# Mutating a Nanobody Against Archaeal Ribosomal Protein eS17

The target is small ribosomal subunit protein eS17 from Archaea; the sequence shown may be one domain of it.

Target sequence: MGRVKPKYIKSLARRLLETYPDKFTDSFEENKKAVAQLADIPSKTVRNKVAGYITRLVKRLKTQEKTESAA

Starting nanobody, the binder, numbered sequentially along the chain as shown: QVQLQESGGGLVQPGGSLRLSCAASGRTFSIFPMGWFRQAPGKGREFVASIGIFGISTDYTDSVKGRFTISRDNAKNTMYLQMNNLKPEDTATYYCARSTSLRRSRNEENYDHWGQGTQVTVSS

Predicted starting complex, target first:
Amino acid sequence: MGRVKPKYIKSLARRLLETYPDKFTDSFEENKKAVAQLADIPSKTVRNKVAGYITRLVKRLKTQEKTESAA
Amino acid sequence: QVQLQESGGGLVQPGGSLRLSCAASGRTFSIFPMGWFRQAPGKGREFVASIGIFGISTDYTDSVKGRFTISRDNAKNTMYLQMNNLKPEDTATYYCARSTSLRRSRNEENYDHWGQGTQVTVSS
Repeated sequence: MGRVKPKYIKSLARRLLETYPDKFTDSFEENKKAVAQLADIPSKTVRNKVAGYITRLVKRLKTQEKTESAA
Repeated sequence: QVQLQESGGGLVQPGGSLRLSCAASGRTFSIFPMGWFRQAPGKGREFVASIGIFGISTDYTDSVKGRFTISRDNAKNTMYLQMNNLKPEDTATYYCARSTSLRRSRNEENYDHWGQGTQVTVSS
């Protein structure tokens, strides 16, 4: 049983988000579809982990944007 | 509010090197693409380089390609411009700036926060 390292998941997620910033949202379900369409990742488990991390990144970015606008 | 402060400018001979830093205050540095622009006396401000939010994708104006390297350290809220093989035409005030969106841009209108600038002078 192979296990994908967390660093690999994070690296791939960051690369996808930086390359296609308009394709990702704060919705995990939408991001799962986007990852499947934008990257050649055969493992559903890896795709889901990447999408999860992207979702977390987008939510963090939106929270920081709100703080900046309110200030 | 975000405040940006450039440092590392100075006087250098042609062929020399300088490393500029852009320090950001506040918590918003790590979520935005960033850019370097420069302005020579009597000229408009021109694009130099830009970098994505994670430092993976970069872009450079043609005249600095191969000589300048943009990088960022999000843990330190700092962006860098390594300038090698400097030429007299690189003489300018250099500004760091933060993008208004997640997409890198060469257009200064897409940047909403600017540093005060640091002077780079390349003279024989």

Structures and binding outcomes alike are computed by a structure prediction model; no assay has measured them.

## Trial 1: F54->D

What happens when F54, in the binder's CDR2, changes from a large aromatic residue to a small, negatively charged one?

Prediction: F54->D is expected to reduce affinity, so the starting design remains the current lead. In that lead, F54 lies against R14, E18 and L57 of the target, and its backbone hydrogen-bonds to E18. The model does not place D54 with confidence, so no replacement contacts can be read. A likely reason is that a negative charge is a poor fit beside the target's own acidic E18.

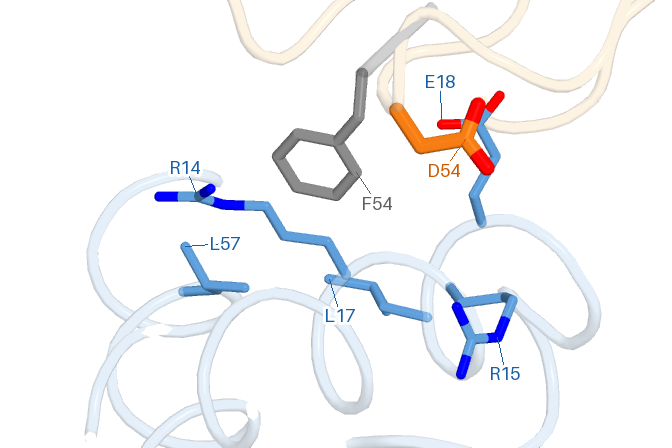
F54->D near target residues R14, R15, L17, E18 and L57, with the variant laid onto the earlier design's pose: old side chain gray, new one orange, target residues blue. These views use one predicted model apiece and draw its polar contacts as dashes; the text goes by what most predictions agree on, which may be fewer bonds.

## Trial 2: R98->Y

R98 is in CDR3. Can an uncharged aromatic residue stand in for its positive charge?

Prediction: R98->Y performs about level with the current lead in silico, and the lead is kept. R98 forms a salt bridge with the target's E68, whereas Y98 has no reliably modelled position. Since the outcome hardly moves, this charge pair may contribute little on its own in this design.

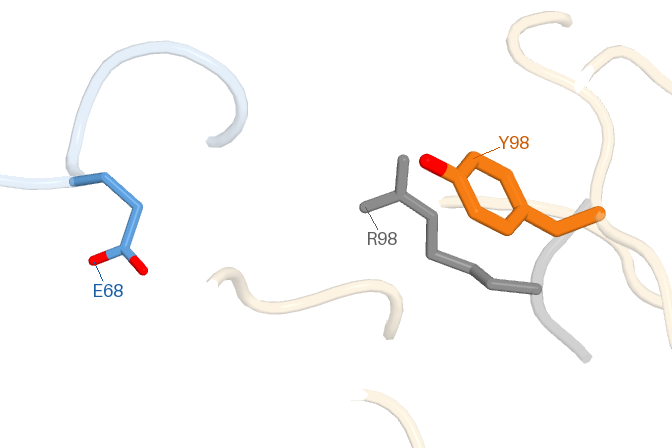
R98->Y beside target residue E68.

## Trial 3: I31->V

I31 sits in CDR1. What does trimming it to the slightly smaller V do?

Prediction: I31->V leaves predicted binding essentially unchanged, and the lead stays as it was. I31 touches L61, Q64 and E65 on the target; V31 keeps the first two and loses E65. Both side chains are hydrophobic and similar in size, which probably explains the small effect.

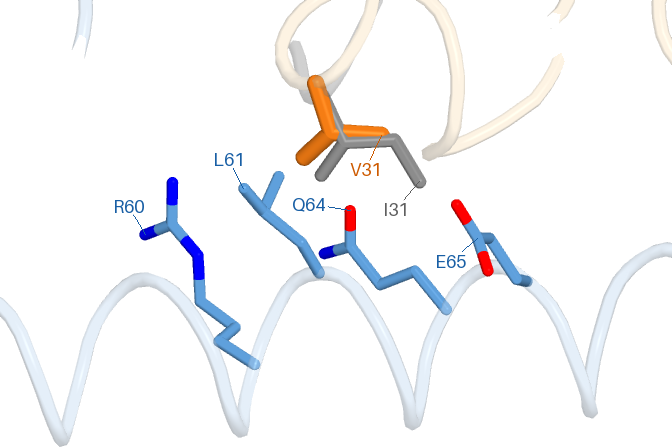
I31->V near target residues R60, L61, Q64 and E65.

## Trial 4: D112->P

D112 lies in CDR3. Does replacing this acidic residue with rigid P change anything?

Prediction: D112->P outperforms the current lead in silico and becomes the new lead. Neither D112 nor P112 has a steady contact with the target. Elsewhere, the binder's F32 now rests against the target's Q64, while I31 loses its contact there. These shifts do not explain the gain. An effect on the shape of the loop is possible, but the contacts cannot show it.

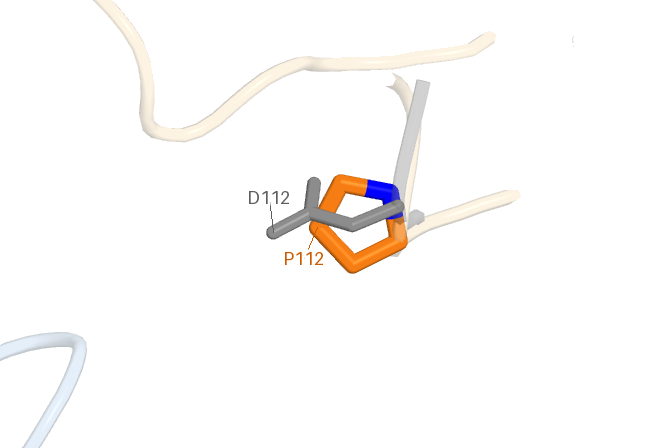
D112->P, with no target residue close enough to be drawn.

## Trial 5: I56->L and S57->T

These neighbors are both in CDR2. What follows from swapping one branched hydrophobic residue for another at 56, and adding a methyl group at 57?

Prediction: together, I56->L and S57->T are predicted to improve binding, and both are carried forward in a new lead. L56 keeps everything I56 had: contact with R14, R15 and E18, plus a backbone hydrogen bond to E18. T57 keeps the backbone hydrogen bond and the contact S57 made with E18, and adds a side-chain hydrogen bond to the same residue. That extra polar contact may help, but the two mutations were not tested apart, so neither can claim the gain.

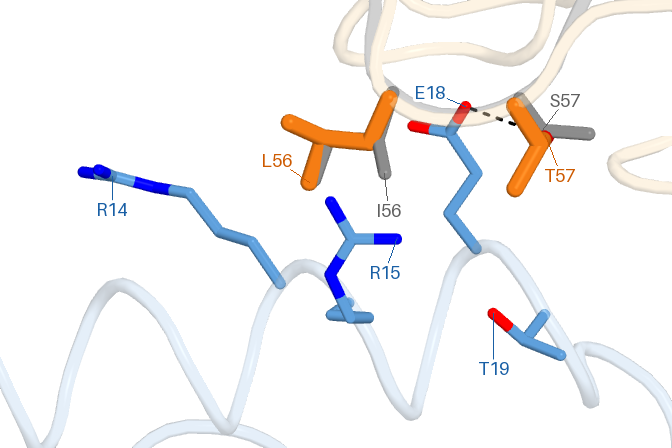
I56->L and S57->T near target residues R14, R15, E18 and T19.

## Trial 6: F29->V

F29 is in CDR1. Does it matter if this aromatic residue becomes a much smaller hydrophobic one?

Prediction: F29->V makes no real difference to predicted binding, so the lead is retained. F29 makes only marginal contact with the target's Q64, and V29 makes none that is steady. Meanwhile the binder's I53 gains contact with E18, and R103 with P21. The likeliest reading is that F29 had little contact to lose.

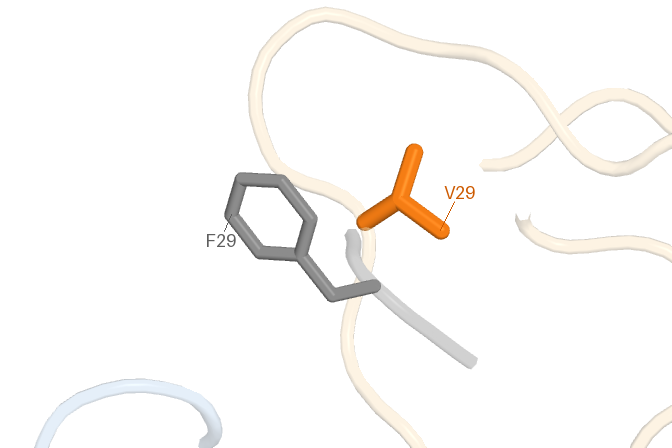
F29->V, with the old binder laid onto the new pose and no target residue close enough to be drawn.

## Trial 7: I31->P

Position 31 in CDR1 returns, this time with a rigid residue. Can the loop accommodate P?

Prediction: I31->P comes out roughly even with the current lead in silico, which therefore stands. In this lead, I31 only grazes L61 and Q64, and P31 only grazes L61. F32 picks up contact with L61, and the backbone of I53 gains a hydrogen bond to E18. With so little contact at stake, a neutral outcome is plausible.

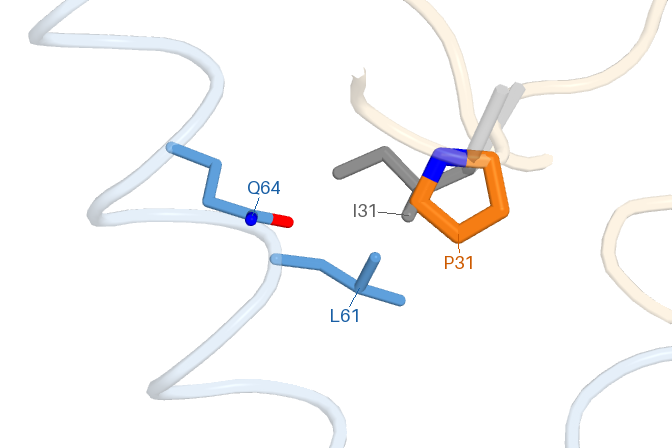
I31->P near target residues L61 and Q64.

## Trial 8: G55->P

G55 is a CDR2 residue with no side chain. What if the most flexible amino acid gives way to the most rigid?

Prediction: G55->P is expected to reduce affinity greatly, and the lead does not change. The backbone of G55 hydrogen-bonds to the target's E18; P55 cannot be placed confidently. Proline restricts the backbone, so it may prevent the loop from taking the shape this contact needs.

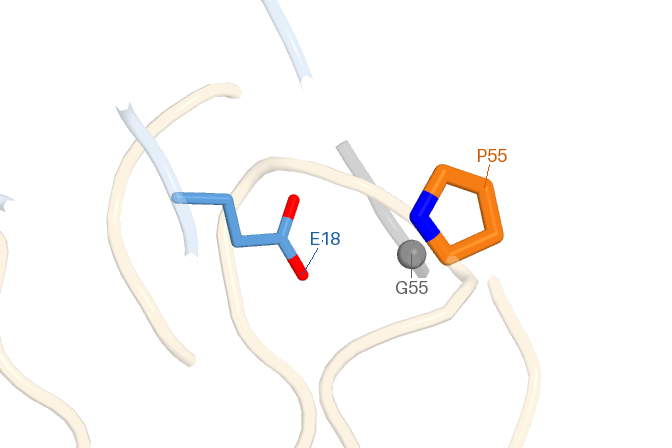
G55->P beside target residue E18, with the variant laid onto the earlier design's pose.

## Trial 9: T28->I and F32->W

Both positions are in CDR1. What do a more hydrophobic residue at 28 and a larger aromatic one at 32 do together?

Prediction: the pair T28->I and F32->W underperforms the current lead in silico and is not adopted. Residue 28 has no steady target contact before or after, and W32 lies against E65 just as F32 did. I53 even gains contact with L17 and E18. The contacts therefore do not account for the loss, and the pair leaves open which mutation causes it.

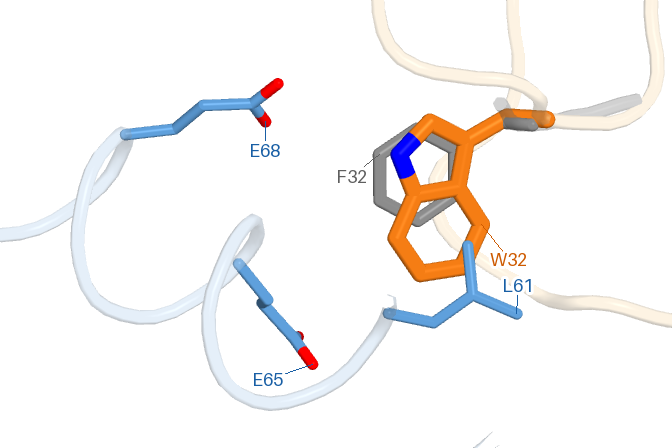
F32->W from trial 9 near target residues L61, E65 and E68.

## Trial 10: G55->A

Back at position 55 in CDR2, how does a single added methyl group fare?

Prediction: G55->A is predicted to impair binding, so G55 stays in the lead. The backbone hydrogen bond from residue 55 to E18 disappears, leaving A55 in only slight contact with that residue. F32 also loses its contact with E65, while V2 of the binder gains one with E68. Even a small side chain may be too much where the backbone sits this close to the target.

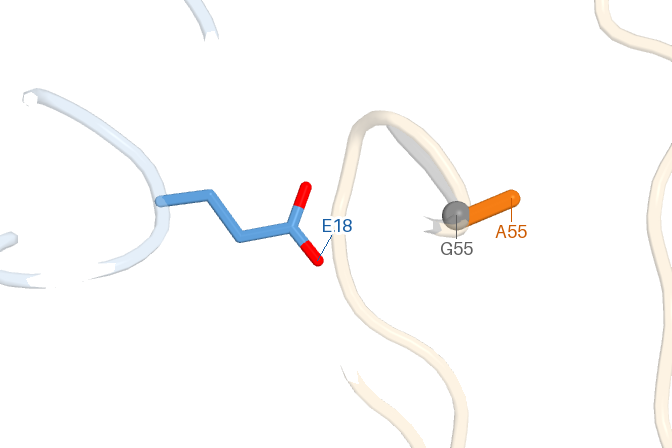
G55->A beside target residue E18.

## Trial 11: F54->L

Position 54 in CDR2 is tested again. Is a hydrophobic side chain enough if it is not aromatic?

Prediction: F54->L falls far below the current lead in silico, and F54 is kept. L54 retains its contact with R14 and the backbone hydrogen bond to E18, but the packing against E18 and L57 is gone. New contacts from T100 to E65 and from R103 to P21 do not make up for it. The smaller, non-aromatic side chain probably covers too little of this surface.

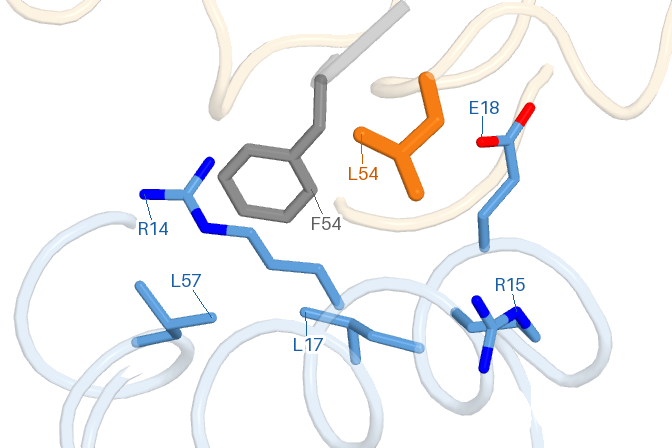
F54->L near target residues R14, R15, L17, E18 and L57.

## Trial 12: L56->G

L56 entered the lead in trial 5. What happens if its side chain is removed altogether?

Prediction: L56->G is expected to cause a large drop in affinity, and L56 remains. L56 touches R14, R15 and E18 and has a backbone hydrogen bond to E18; none of this can be read reliably for G56. Losing the hydrophobic side chain is the simplest explanation, though added loop flexibility could also contribute.

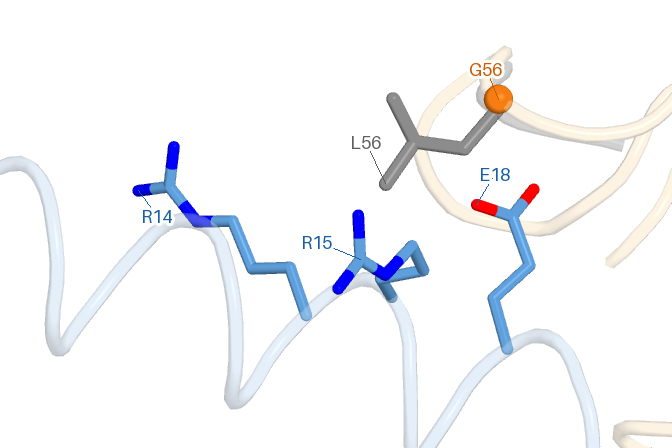
L56->G near target residues R14, R15 and E18.

## Trial 13: F54->Y

Y keeps the aromatic ring of F and adds a hydroxyl group. Does position 54 accept it?

Prediction: F54->Y is predicted to weaken binding, and the lead is unchanged. Y54 still lies against R14 and E18 and keeps the backbone hydrogen bond to E18, but it loses contact with L57. The added polar group may suit the neighborhood of hydrophobic L57 poorly.

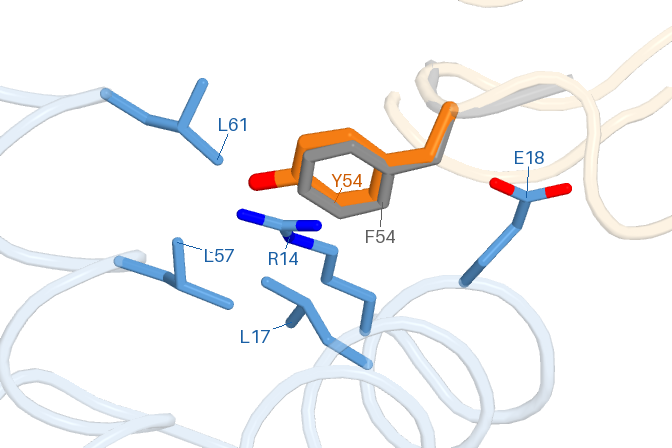
F54->Y near target residues R14, L17, E18, L57 and L61.

## Trial 14: I31->N and R103->Y

Here a polar residue replaces a hydrophobic one in CDR1, and an aromatic residue replaces a charged one in CDR3. What is the combined effect?

Prediction: with I31->N and R103->Y together, affinity is expected to fall, so neither mutation is carried forward. N31 actually gains contacts, resting against L61 and Q64 and hydrogen-bonding to Q64, and T28 gains a hydrogen bond to E68. R103, however, gives up its salt bridge with D22, and Y103 touches P21 instead. The lost charge pair may outweigh the gains, but the trial does not separate the two mutations.

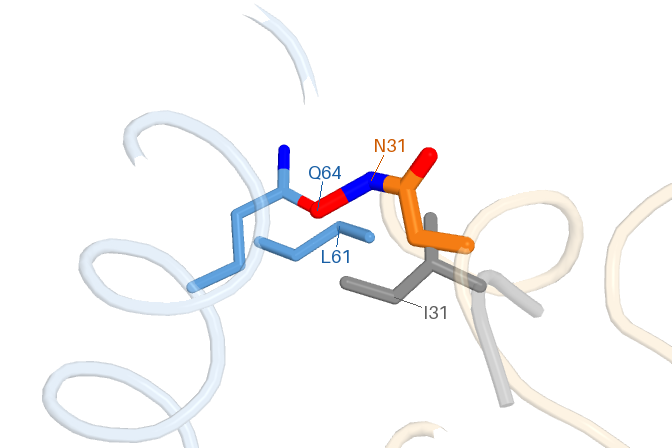
I31->N from trial 14 near target residues L61 and Q64.

## Trial 15: G52->M and I53->G

These CDR2 neighbors nearly trade roles: a long side chain appears at 52 and one vanishes at 53. How does the loop respond?

Prediction: G52->M plus I53->G is predicted to impair binding severely, and the lead holds. Before the change, G52 only brushes E18, and I53 only brushes E18 and L61. Neither M52 nor G53 is confidently placed. Such light contacts seem too small to explain so large a loss; new bulk at 52 may disturb the loop, but the pair cannot show which mutation matters more.

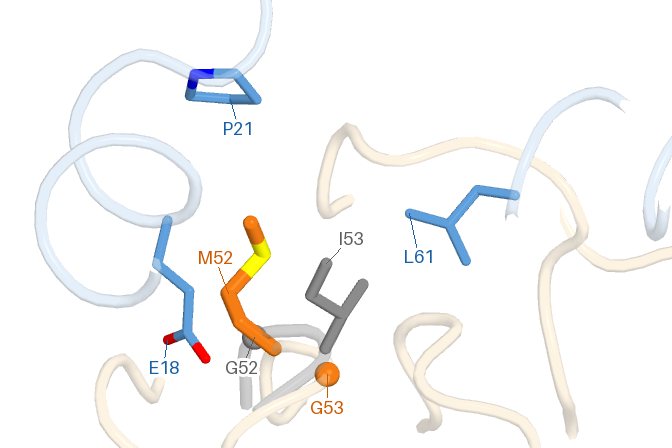
G52->M and I53->G near target residues E18, P21 and L61.

## Trial 16: F32->K

Position 32 in CDR1 is revisited. What does a long, positively charged side chain do in place of the aromatic one?

Prediction: F32->K outperforms the current lead by a wide margin in silico and becomes the new lead. K32 still lies against E65, as F32 did, and now also forms a salt bridge with it. Around it, S30 gains contact with E65, I53 with E18, and F54 with L17. Opposite charges attract, so the new pairing with E65 is a reasonable explanation.

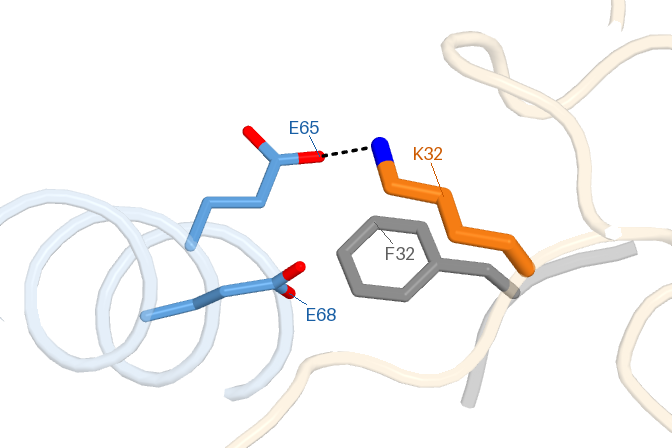
F32->K near target residues E65 and E68.

## Trial 17: R98->G and L102->N

Both residues are in CDR3. What if one loses its charged side chain while the other turns from hydrophobic to polar?

Prediction: R98->G with L102->N is expected to reduce affinity sharply, and the lead from trial 16 stands. G98 no longer has the salt bridge with E68, and N102 keeps contact with P21 but loses L61. S30 also loses its contacts with Q64 and E65. Polar N is a weaker match for hydrophobic L61, which may be part of the cause, but the two mutations are not separated.

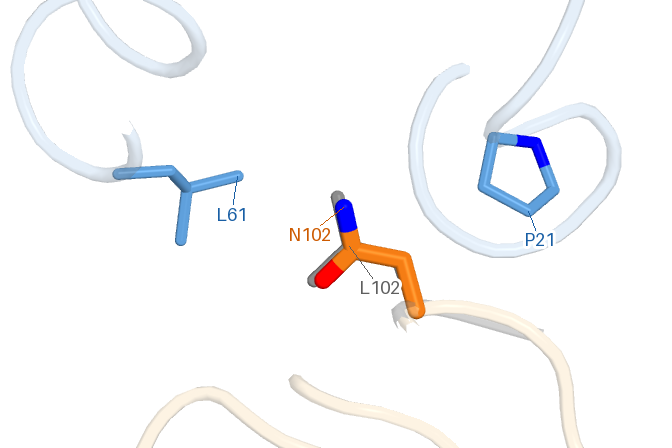
L102->N from trial 17 near target residues P21 and L61.

## The best design

The overall best in silico is the lead from trial 16, which carries D112->P, I56->L, S57->T and F32->K. It is predicted to bind far better than the starting design.

Best design: QVQLQESGGGLVQPGGSLRLSCAASGRTFSIKPMGWFRQAPGKGREFVASIGIFGLTTDYTDSVKGRFTISRDNAKNTMYLQMNNLKPEDTATYYCARSTSLRRSRNEENYPHWGQGTQVTVSS

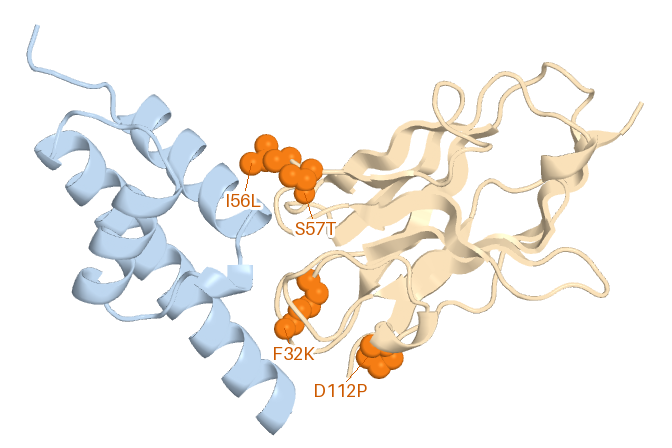
The whole final complex, with the target in pale blue, the binder in pale orange, and the side chains that differ from the start as orange spheres.

## What this target wants from a binder

The predictions favor a CDR2 loop that fits closely around the target's E18. Position 54 wants F: D, L and Y all do worse. Position 55 wants G, since both A and P are predicted to hurt. Position 56 needs a hydrophobic side chain, with I and L both workable and G strongly disfavored. At 57, S and T both offer hydrogen bonds to E18; T arrived together with L56, so its own share is unknown.

The target also presents acidic residues, and positive charge can answer them. K32 opposite E65 is the clearest case. R103 opposite D22 looks worth keeping, although it was tested only alongside another mutation. R98 opposite E68 is less certain: Y was tolerated there in an early design, while G was tested only together with L102->N, a pair that fared far worse. Keeping L102 against P21 and L61 is a sensible default.

Some positions are forgiving. V at 29, and V or P at 31, change little. P at 112 is favored for reasons the contacts do not reveal.

The predictions advise against negative charge at position 54 beside E18, any side chain at position 55, and the joint change of G52 to M and I53 to G.